# Fitting a minibinder to a winged helix-turn-helix regulator

This site on a bacterial winged helix-turn-helix transcriptional regulator poses a problem of shape. Its helices display leucines, phenylalanines and a tryptophan, with charged and polar side chains scattered among them. A binder has to cover the oily surface closely while leaving the polar groups either water or a partner.

Target sequence: MSAVDLTFAALGDPTRLAIVKLLANGPLRPSEIADALDQSRPLTSRHLRVLRKAGLVQDQVQSEDARQRVYELRQEPFSDIHEFLAEVEAFWNDQLLAFKAHAEASKRSGRSIAEKRAKKRDGKR

The starting binder has 69 residues and three helices: MSIATEVEILTTTFEILYPDYSPEELKIYAKYIDGLLKLQASGSEENKRYYEETQREFEEAERRRAERQ

The predicted pose of the binder on its target:
């Protein structure tokens, strides 16, 4: 199972997606997350544990309040997803562009192809 | 049990990566990518139609964005 597959599996839960959306705006305490989602603290902590085990979030203790945990997103898994999707898009665009250019040339351009062939022949000028 | 769709996951990913894009634009882009992934998995007629629809919406969104600049 690839890292991308593990990330998609972890984000397949709507509550975990909502947590990730909240954390996109900056680090939050579990109580702040629970309050924002109108969810219980134990349920929120369980989802954060799953996200942390999947590598999508990390926790840190604020130095001014050493007993409080703050959770924040890790950017790497999302950048890894983007790179994977960019490769998929590039592959399909390359195949689709080649197919599309051939279909358009056949459809549009008995004339355009003829113009290119005429230029090659007309090279004796 | 509710399951988040691939489009919802992709939209959230793009919101994290591209905060300057509108949520509506990012959903359209996410649907386009979902269409590519589905077509890659299966060339069914349903997946071809879905890809073609999402590609048109994506191209329209790109045109509107270019006009705003």
């Amino acid at each position: 199972m690839s890292a991308v597959d593990l990330t998609f599996a972890a984000l397949g839960d709507p509550t975990r997606l909502a947590i990730v959306k909240l954390l996109a705006n900056g680090p939050l305490r579990p109580s702040e997350i629970a309050d924002a989602l109108d969810q219980s603290r134990p349920l929120t902590s369980r989802h954060l544990r799953v996200l942390r085990k999947a590598g999508l979030v990390q926790d840190q203790v604020q130095s001014e309040d050493a007993r409080q945990r703050v959770y924040e997103l890790r950017q790497e898994p999302f950048s890894d997803i983007h790179e994977f999707l960019a490769e998929v898009e590039a592959f399909w665009n390359d195949q689709l562009l080649a197919f599309k250019a051939h279909a358009e040339a056949s459809k549009r351009s008995g004339r355009s192809i003829a113009e290119k062939r005429a230029k090659k022949r007309d090279g004796k000028r | 049990m509710s399951i988040a769709t691939e489009v919802e996951i992709l939209t959230t990913t793009f919101e994290i990566l591209y905060p300057d894009y509108s949520p509506e634009e990012l959903k359209i882009y996410a649907k386009y990518i979902d269409g590519l992934l589905k077509l890659q998995a299966s060339g069914s007629e349903e997946n071809k139609r879905y890809y073609e629809e999402t590609q048109r919406e994506f191209e329209e969104a790109e045109r509107r964005r270019a006009e705003r600049q």

A script picks the mutations, and each variant is made from the running best and compared with it. All structures and binding effects are predictions, which may be mistaken.

## Helix 1 and helix 3

The first variant is I3→V/E8→V/T12→D/I16→T. In binder helix 1, T12 rests on target L17 and K21, and I16 on target L73 and F78. Binder I3 only grazes target G12 and P14, as E8 does target L17. The variant underperforms in silico, with no reliable bound arrangement. Putting a charge beside leucine and a small polar side chain beside phenylalanine probably makes both spots harder to bury.

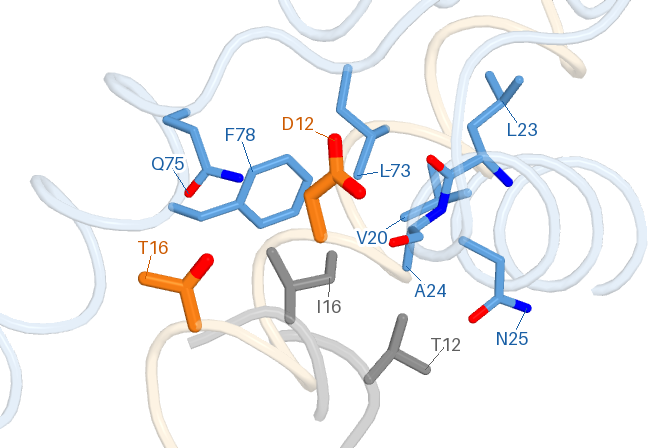
I16→T and T12→D on the earlier pose, with old side chains gray, new ones orange, and target residues, including V20, L73 and F78, blue. Throughout, dashed lines are the polar contacts of just the one model drawn; a bond that most other predictions lack is treated as absent in the text.

Y51→W/Q55→H alters helix 3, where Y51 lies against target L96 and Q55 has no lasting partner. Computed binding holds about level, and the starting design stays. The pose shifts, but tryptophan still covers target L96 and histidine finds no steady contact. The larger ring seems to add little.

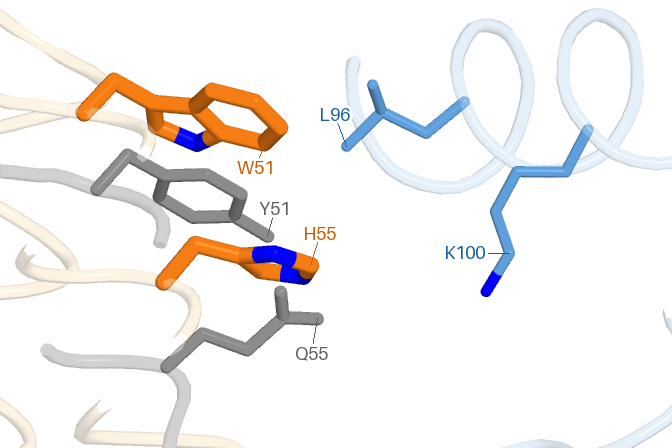
Y51→W and Q55→H with target L96 and K100.

T12→R/L17→Q/Y18→K/Y51→W spans both helices. Binder T12 touches target L17 and K21, while the binder's own L17 covers target F78 and H82. Loop residue Y18 hydrogen-bonds to that histidine, and Y51 meets target L96. Computed binding goes down, and the binder's placement becomes uncertain. Since Y51→W is tolerated in the previous variant, suspicion falls on the other three, which bring flexible polar side chains to a largely nonpolar surface.

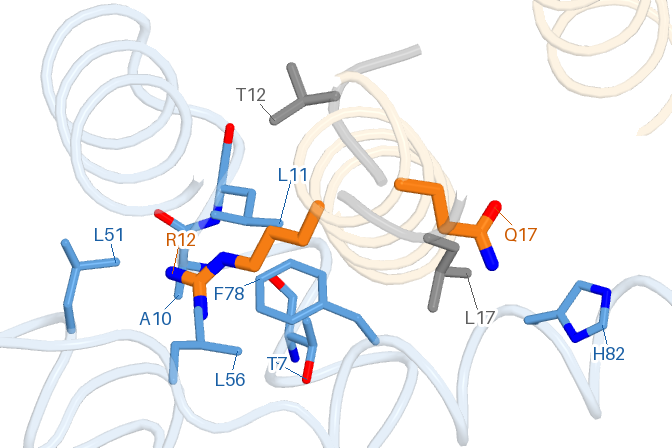
T12→R and L17→Q overlaid on the earlier pose, with target residues including L11, F78 and H82.

In Y51→M/E59→L, the tyrosine on target L96 changes along with a helix 3 glutamate that has no regular contact. The variant performs about the same in silico and is not kept. Methionine reaches target L96, now joined by binder Q55, suggesting that this contact does not require an aromatic ring.

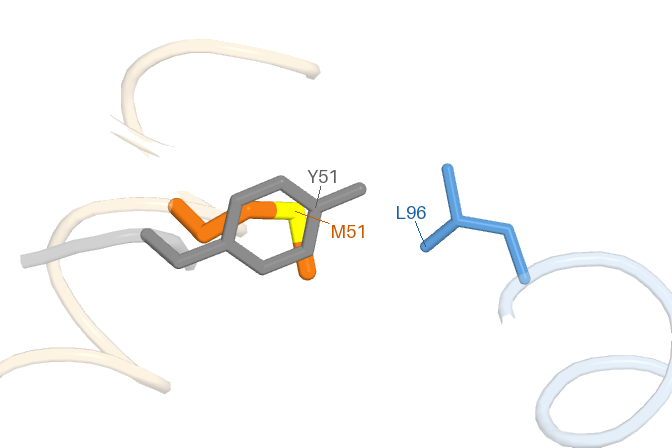
Y51→M beside target L96.

## The N-terminal loop and its neighbors

A4→P/Q55→H pairs a loop mutation with another change to the unpartnered Q55. Binder A4 sits against target G12 and P14 and shares a backbone hydrogen bond with the glycine. Computed binding goes up sharply, making this the running best.

Proline spreads across target G12, D13, P14 and L17, although the hydrogen bond disappears and binder L10 leaves target L85. Its ring probably adds nonpolar contact while stiffening the loop. H55 still has no steady partner, so proline is the likelier cause, though it is not tested alone.

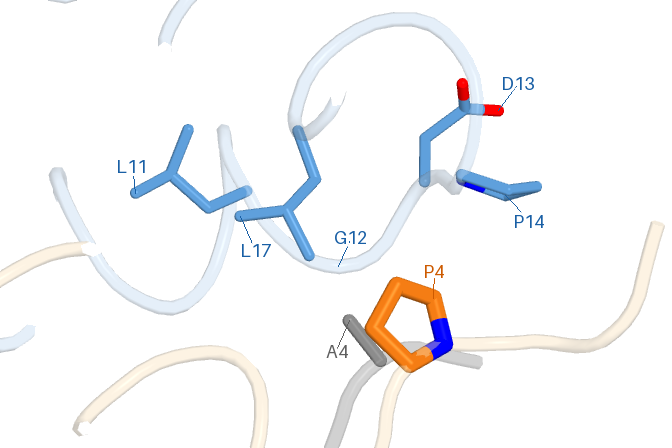
A4→P among target L11, G12, D13, P14 and L17.

Next comes S2→T/K48→A. Loop residue S2 brushes target P14, while K48 in helix 3 makes no sustained contact. This variant outperforms the running best by a wide margin in silico, and both mutations carry forward.

T2 and A48 merely skim target P14 and L96, respectively, so their own contacts do not explain the gain. Elsewhere, binder E6, L10 and L17 pick up target F8, L85 and S79, while binder F14 and Q40 lose their packing against target L85 and W92. The effect may be an indirect settling of the interface.

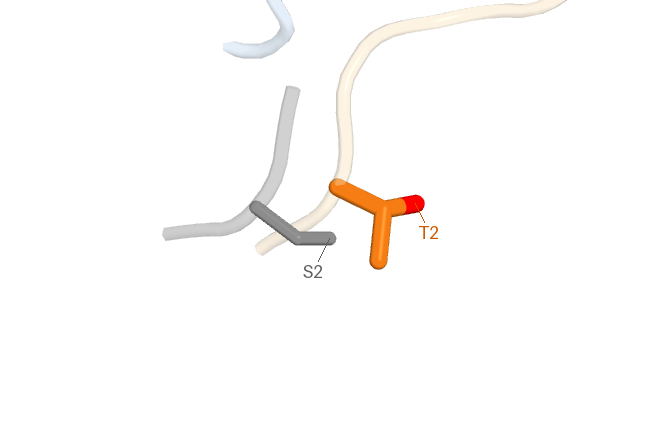
S2→T, with no target residue near enough to draw.

P4→A/T12→E replaces the proline lying across target G12, D13, P14 and L17, and the threonine against target L17 and K21. Computed binding drops steeply, and no dependable pose emerges. Losing the ring is a plausible cause, as is placing another charge at position 12, even with a target lysine nearby.

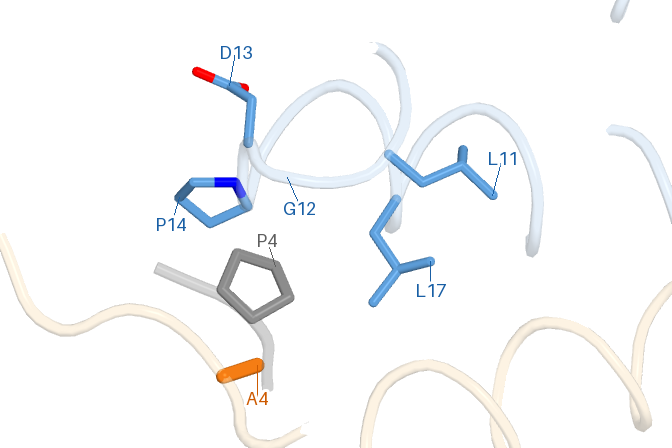
P4→A on the earlier pose, with target G12, D13, P14 and L17.

P4→F/L10→P changes the same proline together with binder L10, which touches target F8 and L85. The variant underperforms badly in silico and cannot be placed with confidence. Proline within helix 1 lacks the amide hydrogen that helical bonding needs, while phenylalanine cannot restrain the loop's backbone as proline does. Either could be responsible.

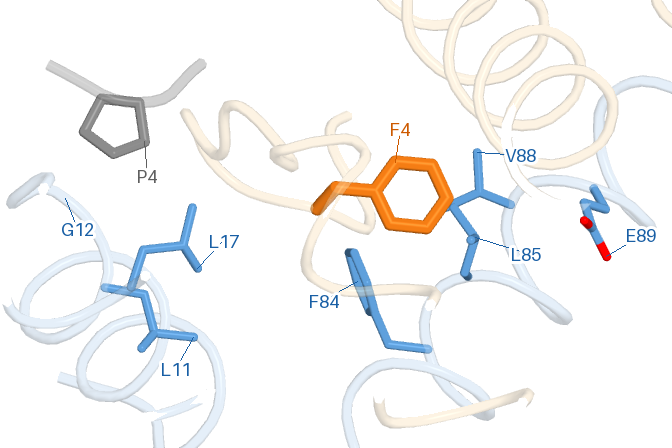
P4→F overlaid on the earlier pose, with target residues including L11, G12, L85 and V88.

## The hydrophobic faces of the helices

I9→L/T13→E/L17→M/Y29→R mostly concerns helix 1. Binder I9 meets target F8 and L11, T13 meets target F78 and I81, and L17 meets target F78, S79 and H82. Y29, in helix 2, lightly touches target L85. Computed binding goes far down, leaving the pose unresolved. Burying a glutamate against target F78 looks costly, but its share cannot be separated from the rest.

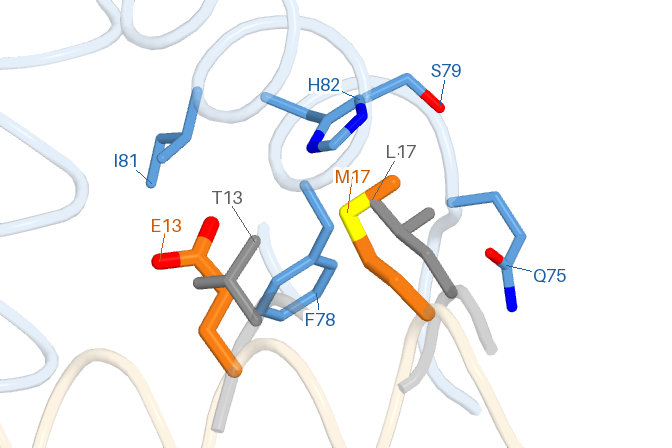
T13→E and L17→M on the earlier pose, with target F78, S79, I81 and H82.

P4→Q/I16→M/L36→N/A48→M reaches across the binder. Besides the proline by target P14, it replaces I16 on target L73 and F78, L36 on target L85, V88, E89 and W92, and A48 at the fringe of target L96. In silico it underperforms heavily, without a trustworthy pose. Polar amides are probably poor substitutes at positions 4 and 36, which both have broad contacts.

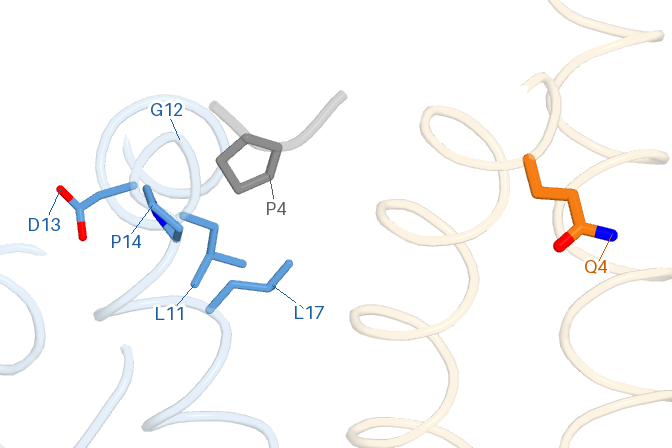
P4→Q on the earlier pose, near target G12, D13, P14 and L17.

In T2→V/Y51→T, the old threonine grazes target P14, and the tyrosine covers target L96 while hydrogen-bonding to target N93. The result is a large fall in computed binding. V2 keeps the glancing contact, but T51 holds neither partner, and contacts rearrange along the other two helices. Threonine may simply be too short, given that tryptophan and methionine both reach target L96 in earlier variants.

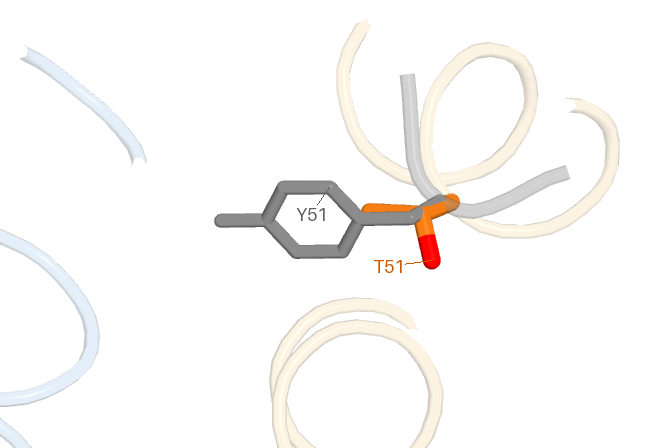
Y51→T with the old binder laid onto the new pose, and no target residue close enough to draw.

I9→L/I33→V exchanges two isoleucines, one against target F8 and L11, the other, in helix 2, against target L85. The pair strongly underperforms in silico. Both replacements keep those partners, and L9 adds target L17, though binder E6 and L39 lose target F8 and L96. These contacts hardly explain so large a loss; the exact shape of one or both side chains may matter.

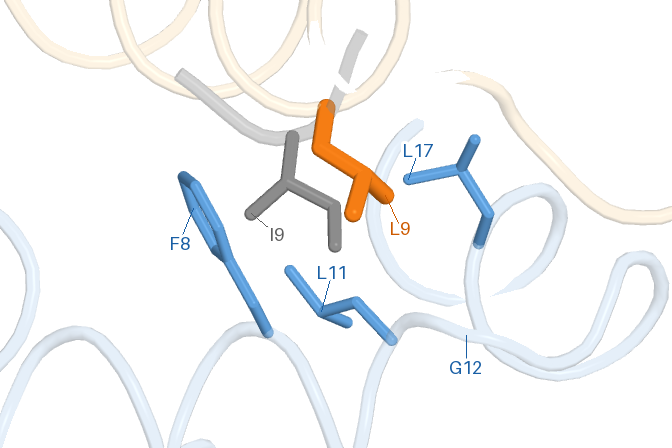
I9→L with target F8, L11, G12 and L17.

E8→D/H55→I alters two peripheral residues, which just reach target L17 and N93, respectively. Computed binding goes down a long way. D8 still brushes its leucine, I55 has no stable partner, and the pose moves. Binder L10 and L36 leave target L85 as binder F14 takes it up, among other exchanges. Edge residues may help set the pose, though the contacts do not show how.

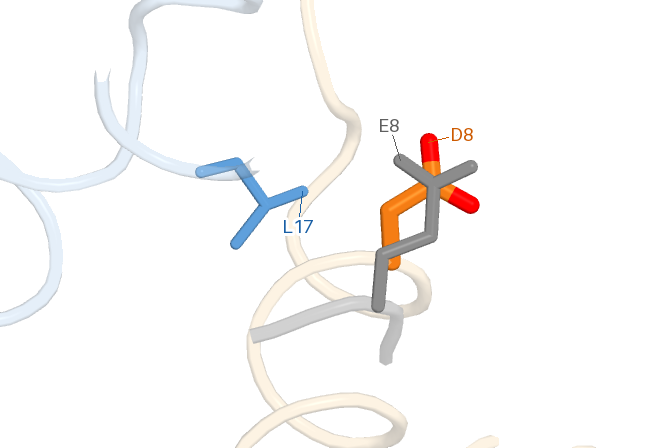
E8→D beside target L17.

I9→Y/L39→F puts aromatic rings in place of the isoleucine on target F8 and L11 and the helix 2 leucine on target W92 and L96. It underperforms the running best by a wide margin in silico. Both rings keep the old partners, with Y9 adding target G12 and F39 adding target Q95, but binder L36 loses target L85 and V88. The extra bulk may prop nearby surfaces apart.

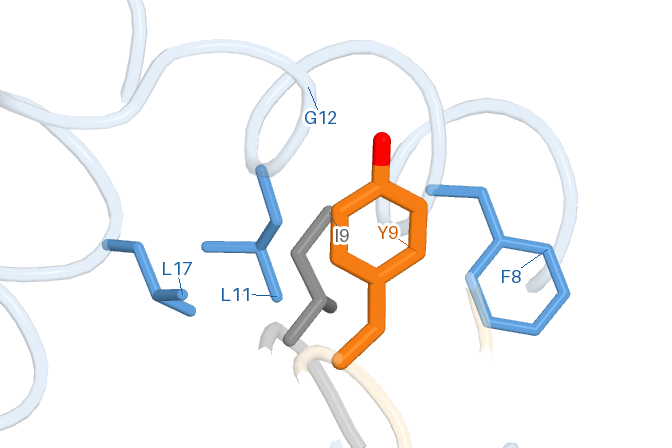
I9→Y with target F8, L11, G12 and L17.

## Around the target's V88 and W92

P4→V/L36→M changes the proline on target G12, D13, P14 and L17, and the leucine on target L85, V88, E89 and W92. Computed binding falls sharply. Valine misses target L17, and methionine retains only target E89 and W92. Both replacements are nonpolar, which suggests that fit matters here beyond oiliness alone.

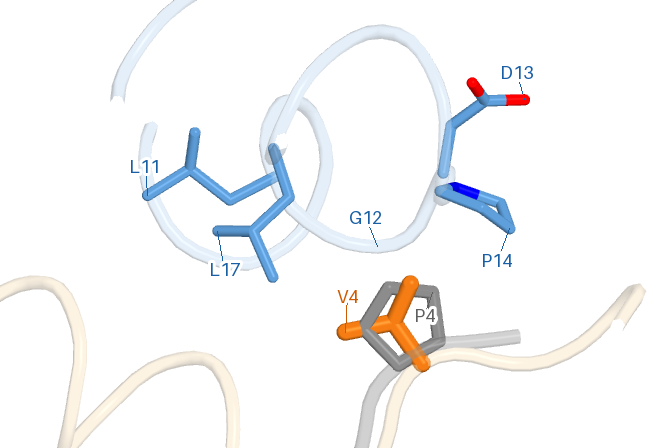
P4→V with target G12, D13, P14 and L17.

E8→D/L39→Y/Q40→E/E52→K involves several kinds of contact. Binder E8 skims target L17, and L39 covers target W92 and L96. Binder Q40 touches target V88 and hydrogen-bonds to target W92, while E52 forms a salt bridge with target K100. The variant greatly underperforms in silico. Y39 and K52 have no steady partners, and E40 leans on target W92 without the hydrogen bond. A looser hold around that tryptophan is a likely contributor, although E8→D also appears in an earlier large loss.

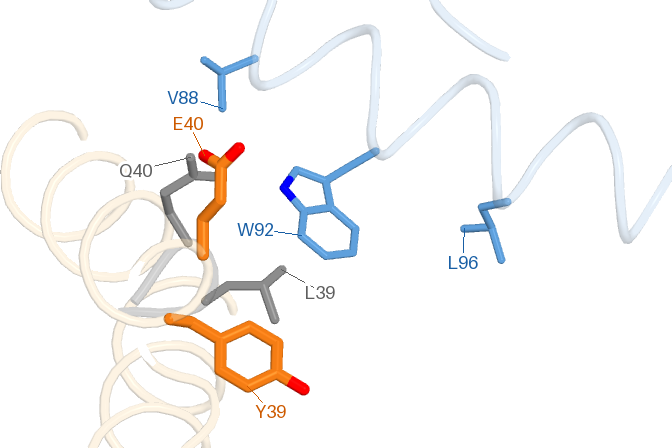
Q40→E and L39→Y with target V88, W92 and L96.

E6→K/Y32→F/Q40→N/E52→L again changes the glutamine by target V88 and W92 and the glutamate paired with target K100. Binder E6 lies against target F8, and Y32 both touches and hydrogen-bonds to target E89. Computed binding goes up, and the variant becomes the running best.

K6 and F32 keep the packing of their predecessors, and binder H55 now supplies a hydrogen bond to target E89. N40 nestles against target V88 and W92 while preserving the hydrogen bond, and L52 trades the salt bridge for contact with target L96. Better coverage here may outweigh contacts lost at target I81 and L85, but no single mutation can take the credit.

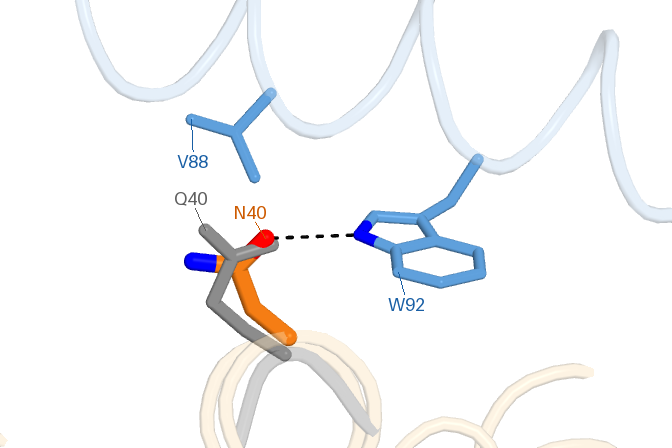
Q40→N with target V88 and W92.

## What this target wants from a binder

The best design overall carries S2→T/A4→P/E6→K/Y32→F/Q40→N/K48→A/E52→L/Q55→H. It far outperforms the starting design in silico, and its interface is predicted with confidence.

Final sequence: MTIPTKVEILTTTFEILYPDYSPEELKIYAKFIDGLLKLNASGSEENARYYLETHREFEEAERRRAERQ

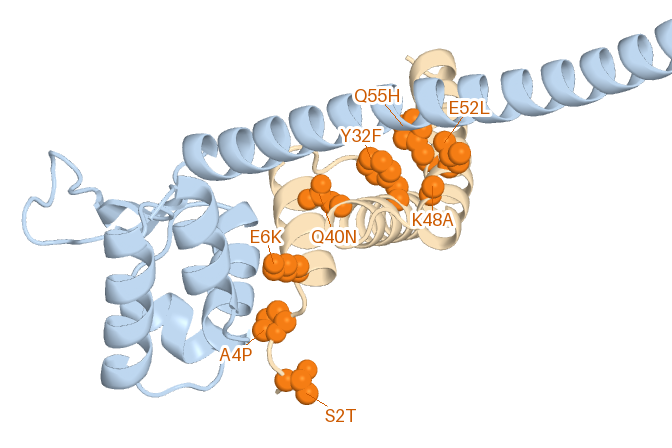
The whole final complex, with the target pale blue, the binder pale orange, and side chains that differ from the start as orange spheres.

The predictions favor proline at binder position 4, against target G12, D13, P14 and L17. Along helix 1, they favor nonpolar I9, L10, F14, I16 and L17, with small, uncharged threonines at 12 and 13, together covering the patches around target F8, L17 and F78.

In helix 2, the favored set is leucine at 36 and 39 and a neutral amide at 40 that can hydrogen-bond to target W92. Binder F32 and H55 attend to target E89. Position 51 appears to need enough length to reach target L96, helped by leucine at 52, and tyrosine there also bonds to target N93. Binder T2 and A48 are favored as a pair, for reasons the contacts leave unclear.

Because the mutations come in groups, these preferences are inferences. With that caution, the predictions argue against charges at 12 and 13, proline inside helix 1, polar replacements for the contacting leucines and isoleucines, and reshaping positions 4, 9 or 36, even with another hydrophobic side chain.